Reading a nanobody interface on IMP dehydrogenase

The surface this nanobody covers is a patch of strands and loops on inosine-5'-monophosphate dehydrogenase from Euryarchaeota, where acidic side chains lie beside a few nonpolar ones. The structures and outcomes that follow all come from computation, not from laboratory measurement.

The target sequence, possibly a single domain of the enzyme: MIKKLHAQDIMIQEVYVTSPDDLVAAAKLKMMRCNVGGLPVVDESELVGIITHRDILLAGGEALGLKVGDLMSKDPEVAEKSTPIMNITRIMAEKGYQRIPVVDNGNLVGLVTQSSLIRALAGLDD

The starting nanobody: EVQLVESGGGVVQPGGSLRLSCVASRIDFSKHSMAWYRQTPGNQRDWLATIRTSGRAWYADSVKGRFTVSRDNAKNTVYLQMNSLRPEDTALYYCRDKVTGYWGQGTLVTVSS

Co-folded model of the target and the binder:
């Protein structure tokens, strides 16, 4: 049943990412080119944050010259591969998040979006 | 199972300093990022700092410049050096293993005159 699915069953596995050492301007451009509203931030393979288009807009134009590590959310909500999708849905609803990184021992392995949840609930899985 | 034991809490005057320790066991500590959080009654735990295995660290804006996280892999210990303490720093302080998600039991810090 769909309610017994876990993060690893629906997650996007080829995730667009950025580095804490990248410029915010570069991250913004990547969001635009890749048509995504946010990027997980990885240092080597470890998830260390998340930066969104909204974060950049709220910070203003001078933020473009900052490093991603200076602007990112530094303790983002995450899921494990085995996290039930009902828990992820609850987190998204309660916190207003549109995307939840999926980690395995702290390393980024996927991303669950509102779109991935909607596709799974509608039976449109690949 | 993972064990994390915090210590070093106590009562301190405003402007004072404390050093918290968290000793980890039953993990390969040198390969785990560690973090510090704090909690006041009726509130969620607030993230304060994370330290990677490399020693690279990030801090919440509320403590940046006053708190320093460090680690000693030989002693399986993560530290939080807290300087310029304020009454609003009064809380129960927890360490967390970022790999396993396990929490310590906490150590109480009280900042009062």
């Amino acid at each position: 049943m769909i309610k017994k699915l876990h993060a690893q069953d629906i997650m996007i596995q080829e995730v667009y990412v950025t580095s804490p050492d990248d410029l915010v301007a570069a991250a913004k451009l990547k969001m635009m080119r890749c048509n995504v509203g946010g990027l997980p931030v990885v240092d080597e393979s470890e998830l260390v944050g998340i930066i969104t288009h909204r974060d950049i807009l709220l910070a203003g134009g001078e933020a473009l010259g900052l490093k991603v590590g200076d602007l990112m959310s530094k303790d983002p909500e995450v899921a494990e591969k085995s996290t039930p999708i009902m828990n992820i849905t609850r987190i998204m609803a309660e916190k207003g998040y549109q995307r939840i990184p999926v980690v395995d021992n702290g390393n980024l392995v996927g991303l669950v979006t509102q779109s991935s949840l909607i596709r799974a609930l509608a039976g449109l899985d690949d | 199972e993972v064990q994390l034991v915090e210590s070093g809490g106590g009562v301190v005057q405003p402007g004072g300093s404390l050093r918290l320790s968290c000793v980890a066991s039953r993990i390969d500590f040198s390969k785990h990022s560690m973090a510090w959080y704090r909690q006041t009654p009726g509130n969620q735990r607030d993230w304060l700092a994370t330290i990677r295995t490399s020693g690279r660290a990030w801090y919440a804006d509320s403590v940046k410049g006053r708190f320093t996280v460090s680690r000693d892999n030989a002693k399986n210990t993560v530290y939080l050096q807290m300087n310029s303490l304020r009454p609003e720093d009064t809380a129960l302080y927890y360490c967390r293993d970022k790999v396993t998600g396990y929490w310590g039991q906490g150590t109480l810090v009280t900042v009062s005159s």

Residues are numbered sequentially along each chain, not by an antibody scheme. At the start, the binder's CDR2 reaches the target's Asp21, Asp43 and Glu46 through Arg52 and Arg56, and lays Trp58 against the surface. The binder's Tyr37, Trp47 and Lys98 gather around target Asp75. Every mutation is in the binder.

1. What happens when Arg52 goes to Trp and Ala57 to Ile, both in CDR2? The pair comes out far ahead in the prediction and becomes the running best. Arg52 made salt bridges with target Asp43 and Glu46, whereas Trp52 rests against target Glu46, Leu47 and Val48. The binder's Thr53 and Ser54 now hydrogen-bond to Glu46 and Asp43 respectively, so both acids keep partners. Position 57 has no lasting contact either way. The new packing plausibly helps, though this trial cannot divide the credit.

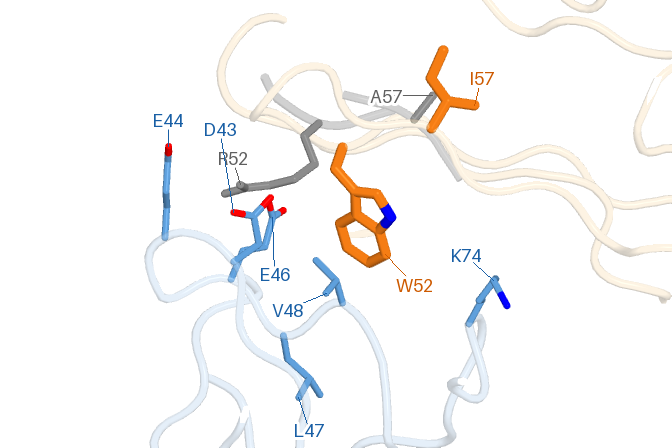
Arg52 to Trp and Ala57 to Ile near target Asp43, Glu46, Leu47 and Val48, with old side chains gray, new ones orange and target residues blue. These views use one predicted model apiece and draw its polar contacts as dashes; the text follows the consensus of the predictions, so the two can differ.

2. How does the running best fare with Trp52 to Val and Trp58 to Ser? It underperforms badly in silico. Val52 reaches only target Glu46. Trp58 covered target Pro20, Val48, Gly69, Met72 and Lys74 and hydrogen-bonded to the Gly69 backbone, while Ser58 keeps only Lys74. The two small side chains probably leave too much surface uncovered.

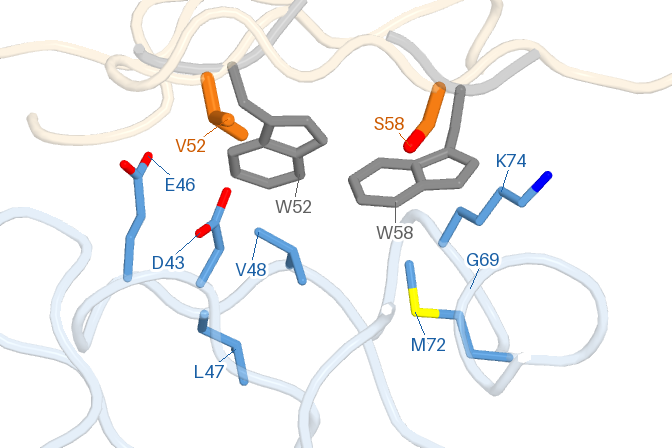
Trp52 to Val and Trp58 to Ser, with target Glu46, Val48, Gly69, Met72 and Lys74.

3. What about Trp58 to Arg, together with Lys98 to Arg in CDR3? The calculation strongly disfavors them and finds no reliable binding position. Trp58's broad packing and Lys98's salt bridge to target Asp75 are both at stake. Arginine keeps the charge at 98 and is a poor mimic of the ring at 58, but either mutation could be responsible.

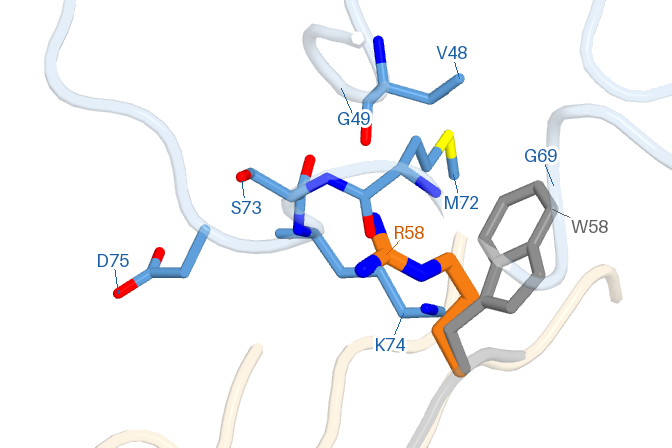
Trp58 to Arg, overlaid on the earlier pose, near target Val48, Gly69, Met72 and Lys74.

4. What does Arg56 to Lys do in CDR2? It is far inferior by the score. Arginine paired with both Asp21 and Asp43 of the target, but lysine pairs only with Asp43. The binder's Trp58 also loses its contact with target Val48 and its hydrogen bond to Gly69. Positive charge alone seems insufficient, perhaps because arginine's longer, forked tip is needed to reach Asp21.

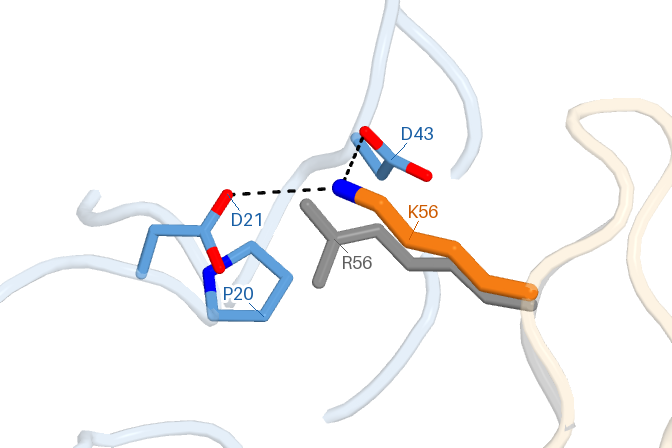
Arg56 to Lys beside target Pro20, Asp21 and Asp43.

5. And Arg56 to Glu? This is expected to hurt greatly, and the complex can no longer be modelled with confidence. A negative charge replaces the partner of target Asp21 and Asp43, so repulsion is the likely explanation.

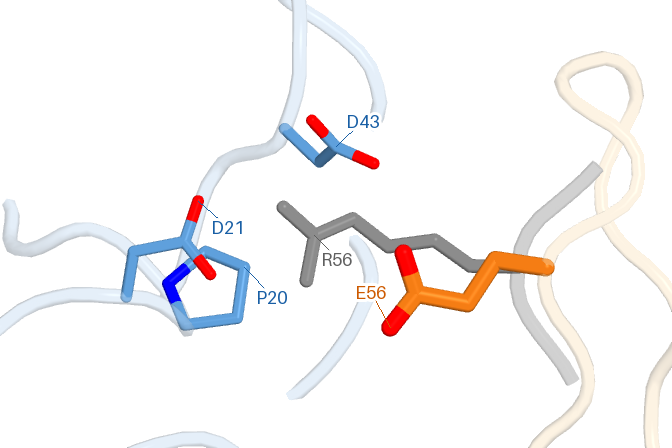
Arg56 to Glu, overlaid on the earlier pose, beside target Pro20, Asp21 and Asp43.

6. Where do Thr53 to Ser and Arg56 to Leu leave the design? It comes out far behind in the prediction, with no dependable pose. Serine retains a hydroxyl like the one Thr53 has available for target Glu46, but leucine cannot replace Arg56's salt bridges. Suspicion falls on position 56, although the two mutations are not separated.

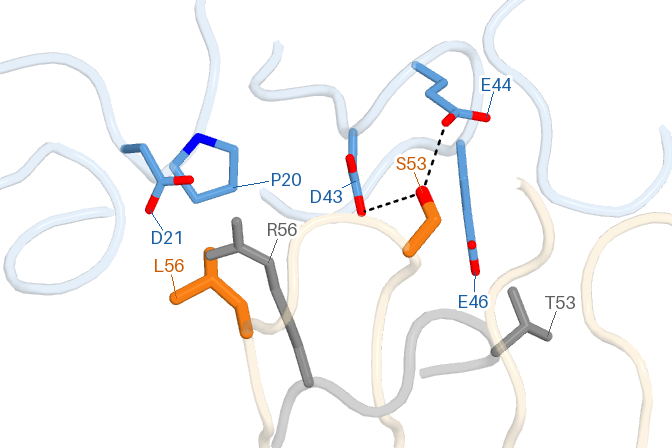
Thr53 to Ser and Arg56 to Leu, with target Asp21, Asp43 and Glu46.

7. What follows from Ser33 to Asp in CDR1, with Tyr59 to Val in CDR2? The variant is heavily disfavored by the calculation, and its placement is uncertain. Ser33 hydrogen-bonded to target Glu46, which an aspartate would tend to repel. Tyr59 only grazed target Lys74, but its replacement may also contribute.

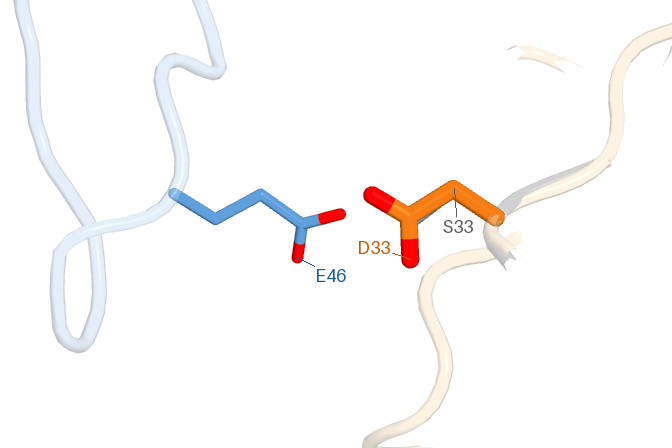
Ser33 to Asp, overlaid on the earlier pose, next to target Glu46.

8. Suppose Trp52 goes to Arg while Val99 in CDR3 goes to Pro? The design underperforms by a wide margin in silico. Arg52 makes a salt bridge with target Glu46 and a hydrogen bond to the Val48 backbone, yet the binder's Thr53 and Ser54 lose their bonds to the target's acids. Pro99 touches target Asn105 as valine did. Tryptophan may seat CDR2 better, though an effect of proline on CDR3 cannot be excluded.

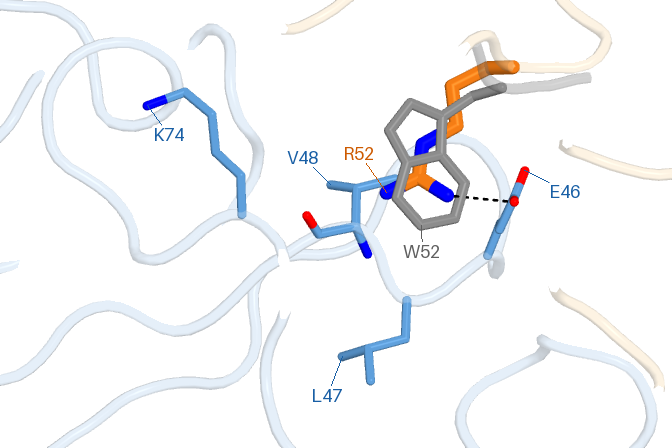
Trp52 to Arg, with target Glu46, Leu47, Val48 and Lys74.

9. How does Tyr59 to Asp fare on its own? It is much inferior by the score. Both side chains merely brush target Lys74, so their own contacts do not explain the result. The binder's neighboring Trp58 loses touch with target Val48, which suggests that Tyr59 helps hold this stretch in shape.

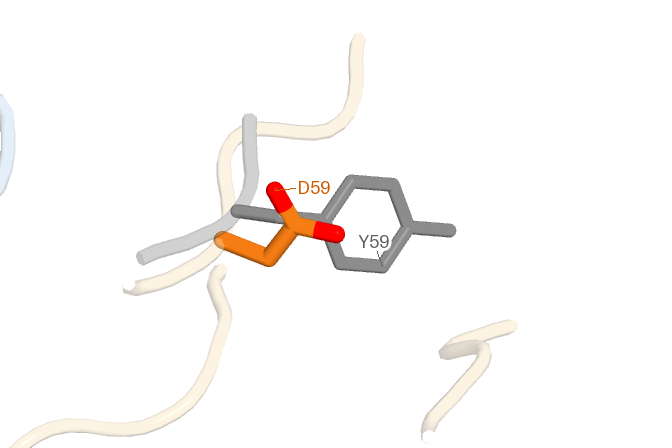
Tyr59 to Asp, with no target residue near enough to be drawn.

10. What of Ser54 to Asp combined with Arg56 to Phe? They are expected to hurt severely, and no convincing pose emerges. Ser54 hydrogen-bonded to target Asp43, and Arg56 paired with that acid and Asp21. Adding a negative charge while removing a positive one probably mismatches this acidic patch, though their shares are unknown.

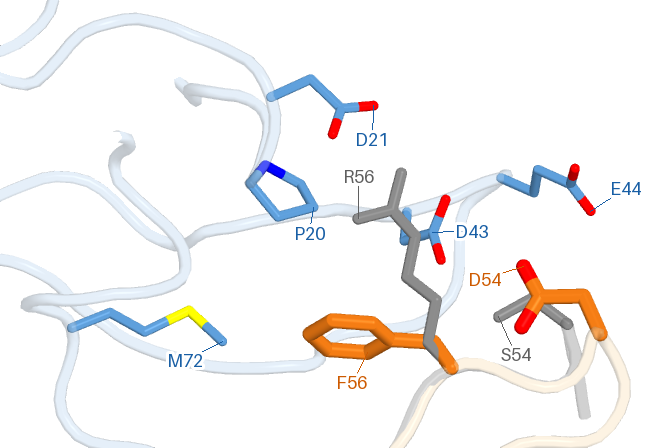
Ser54 to Asp and Arg56 to Phe, overlaid on the earlier pose, near target Pro20, Asp21 and Asp43.

11. What is the effect of Lys98 to Thr? It falls far behind in the prediction, which cannot place the binder reliably. Threonine is short and neutral, so it cannot reproduce lysine's salt bridge to target Asp75. With only one mutation made, the result points to that charge pair as an anchor.

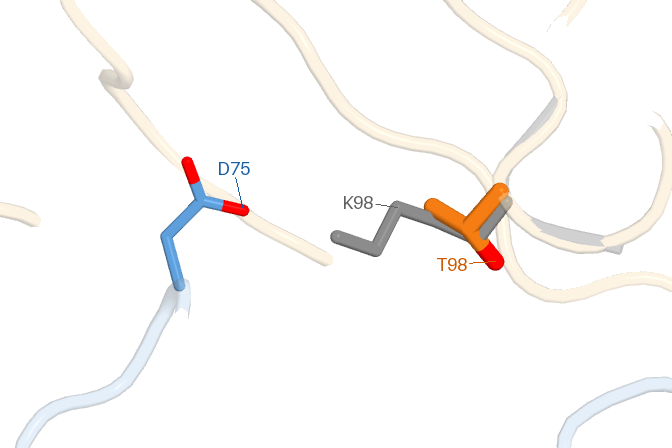
Lys98 to Thr, overlaid on the earlier pose, beside target Asp75.

12. What happens with Ser33 to Gly? It is favored by the calculation and becomes the running best, joining Trp52 and Ile57. Serine's hydrogen bond to target Glu46 gives way to a faint contact. The binder's Trp52 also stops packing against target Leu47, and its Arg56 shifts from Asp43 toward Pro20 while keeping Asp21. These contacts do not explain the gain, but extra room or backbone freedom might.

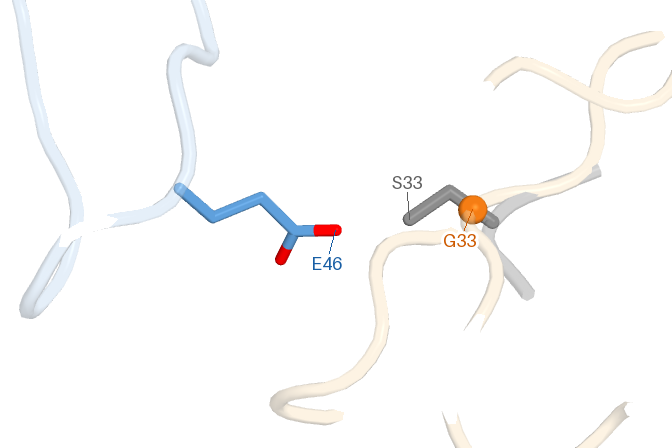
Ser33 to Gly next to target Glu46.

13. With Gly33 in place, how does Trp52 to Leu compare? It greatly underperforms in silico. Leucine keeps target Val48 but exchanges Glu46 for Asp43, and the binder's Trp58 loses its hydrogen bond to target Gly69. This single mutation suggests that being nonpolar is not enough, and that the broad ring matters.

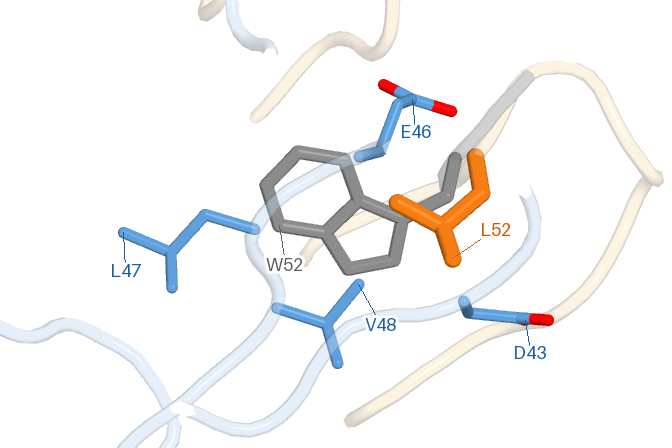
Trp52 to Leu, with target Asp43, Glu46, Leu47 and Val48.

14. What does Arg56 to His bring? The variant is markedly inferior by the score. Histidine hydrogen-bonds to target Asp43 but gives up arginine's packing on Pro20 and salt bridge to Asp21. As with lysine, holding Asp43 apparently does not make up for losing Asp21.

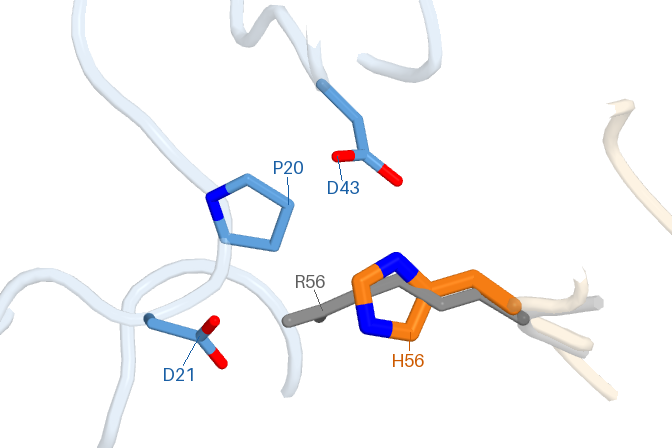
Arg56 to His beside target Pro20, Asp21 and Asp43.

15. And Gly33 to Asn? It is strongly disfavored by the calculation, leaving the pose in doubt. Glycine had only slight contact with target Glu46, and asparagine adds bulk there without charge. Limited space would fit the whole series, with glycine ahead of serine, and both asparagine and the aspartate-containing pair faring poorly.

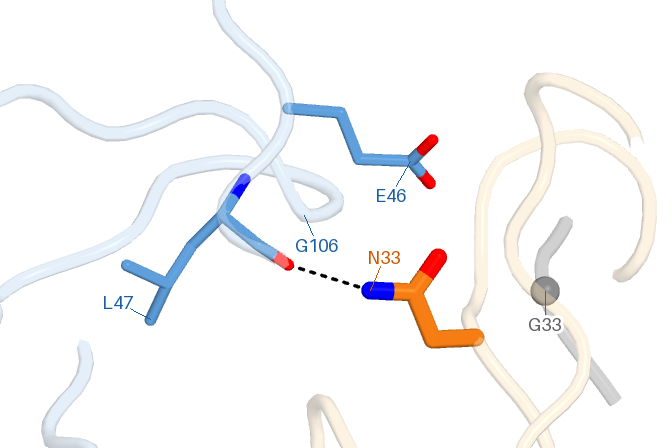
Gly33 to Asn near target Glu46, Leu47 and Gly106.

16. How does Ser54 to Val turn out? It comes out far behind in the prediction. Serine's hydrogen bond to target Asp43 disappears, and valine leans against target Glu44 instead. A nonpolar contact seems a poor exchange for a hydroxyl among these acids.

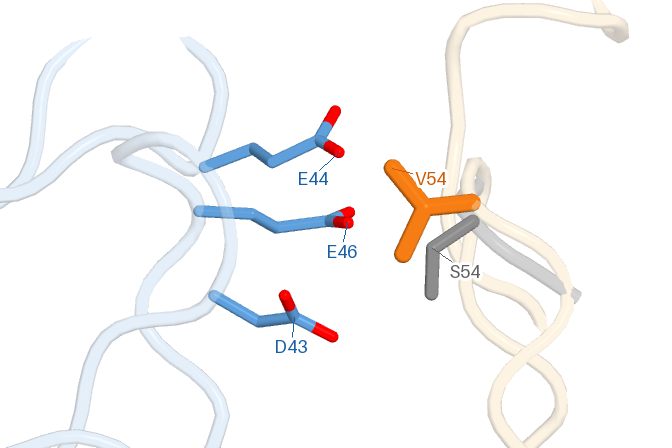
Ser54 to Val, with target Asp43, Glu44 and Glu46.

17. What comes of Trp52 to Arg with Trp58 to Tyr? The pair is expected to hurt a great deal, and no trustworthy pose is found. Both tryptophans packed against target Val48, and Trp58 also bonded to the Gly69 backbone. Tyrosine is aromatic but smaller, with different hydrogen-bond geometry, yet its effect cannot be told apart from arginine's.

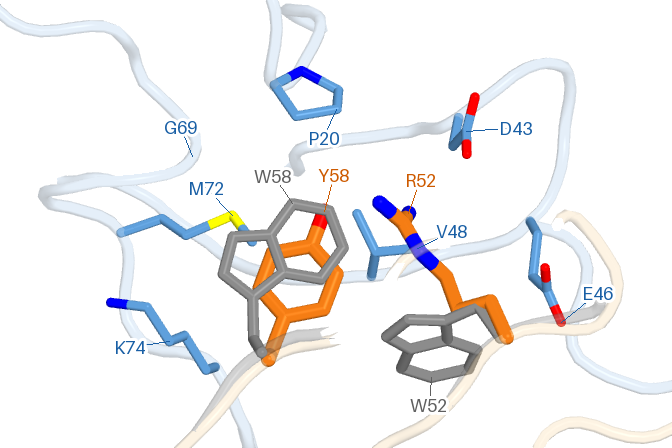
Trp52 to Arg and Trp58 to Tyr, overlaid on the earlier pose, near target Glu46, Val48, Gly69 and Met72.

The best design overall is that of trial 12, carrying Ser33 to Gly, Arg52 to Trp and Ala57 to Ile. It far outperforms the start in silico, and its interface is predicted with confidence.

Its sequence: EVQLVESGGGVVQPGGSLRLSCVASRIDFSKHGMAWYRQTPGNQRDWLATIWTSGRIWYADSVKGRFTVSRDNAKNTVYLQMNSLRPEDTALYYCRDKVTGYWGQGTLVTVSS

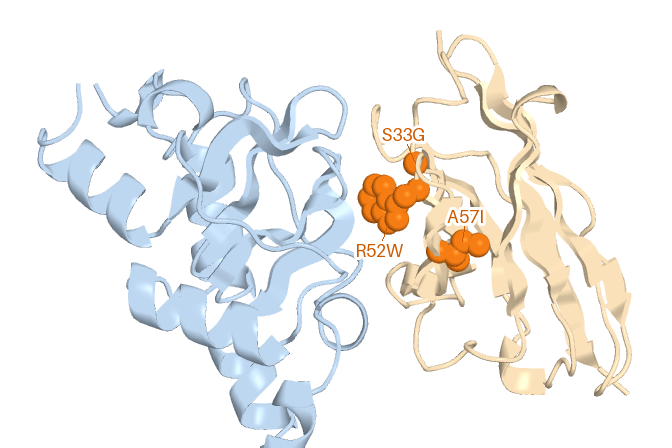
The final complex, with the target pale blue, the binder pale orange and the side chains that differ from the start as orange spheres.

So what does this target want from a binder? The predictions favor broad aromatic rings around target Val48, supplied by the binder's Trp52 and Trp58, although position 58 is never changed alone. They favor specific partners for the target's acids: Arg56 for Asp21, Ser54 for Asp43, Thr53 for Glu46 and Lys98 for Asp75. Glycine is preferred at binder position 33, and Tyr59 is worth keeping despite its slight contact. The binder's Tyr37 and Trp47 near target Asp75, and Val99 against Asn105, complete the modelled interface, but their individual worth is untested, as is that of Ile57. The predictions argue against acidic side chains facing this patch, bulk at 33, a nonpolar residue at 54, smaller stand-ins for the tryptophans and every tested replacement of Arg56, even lysine.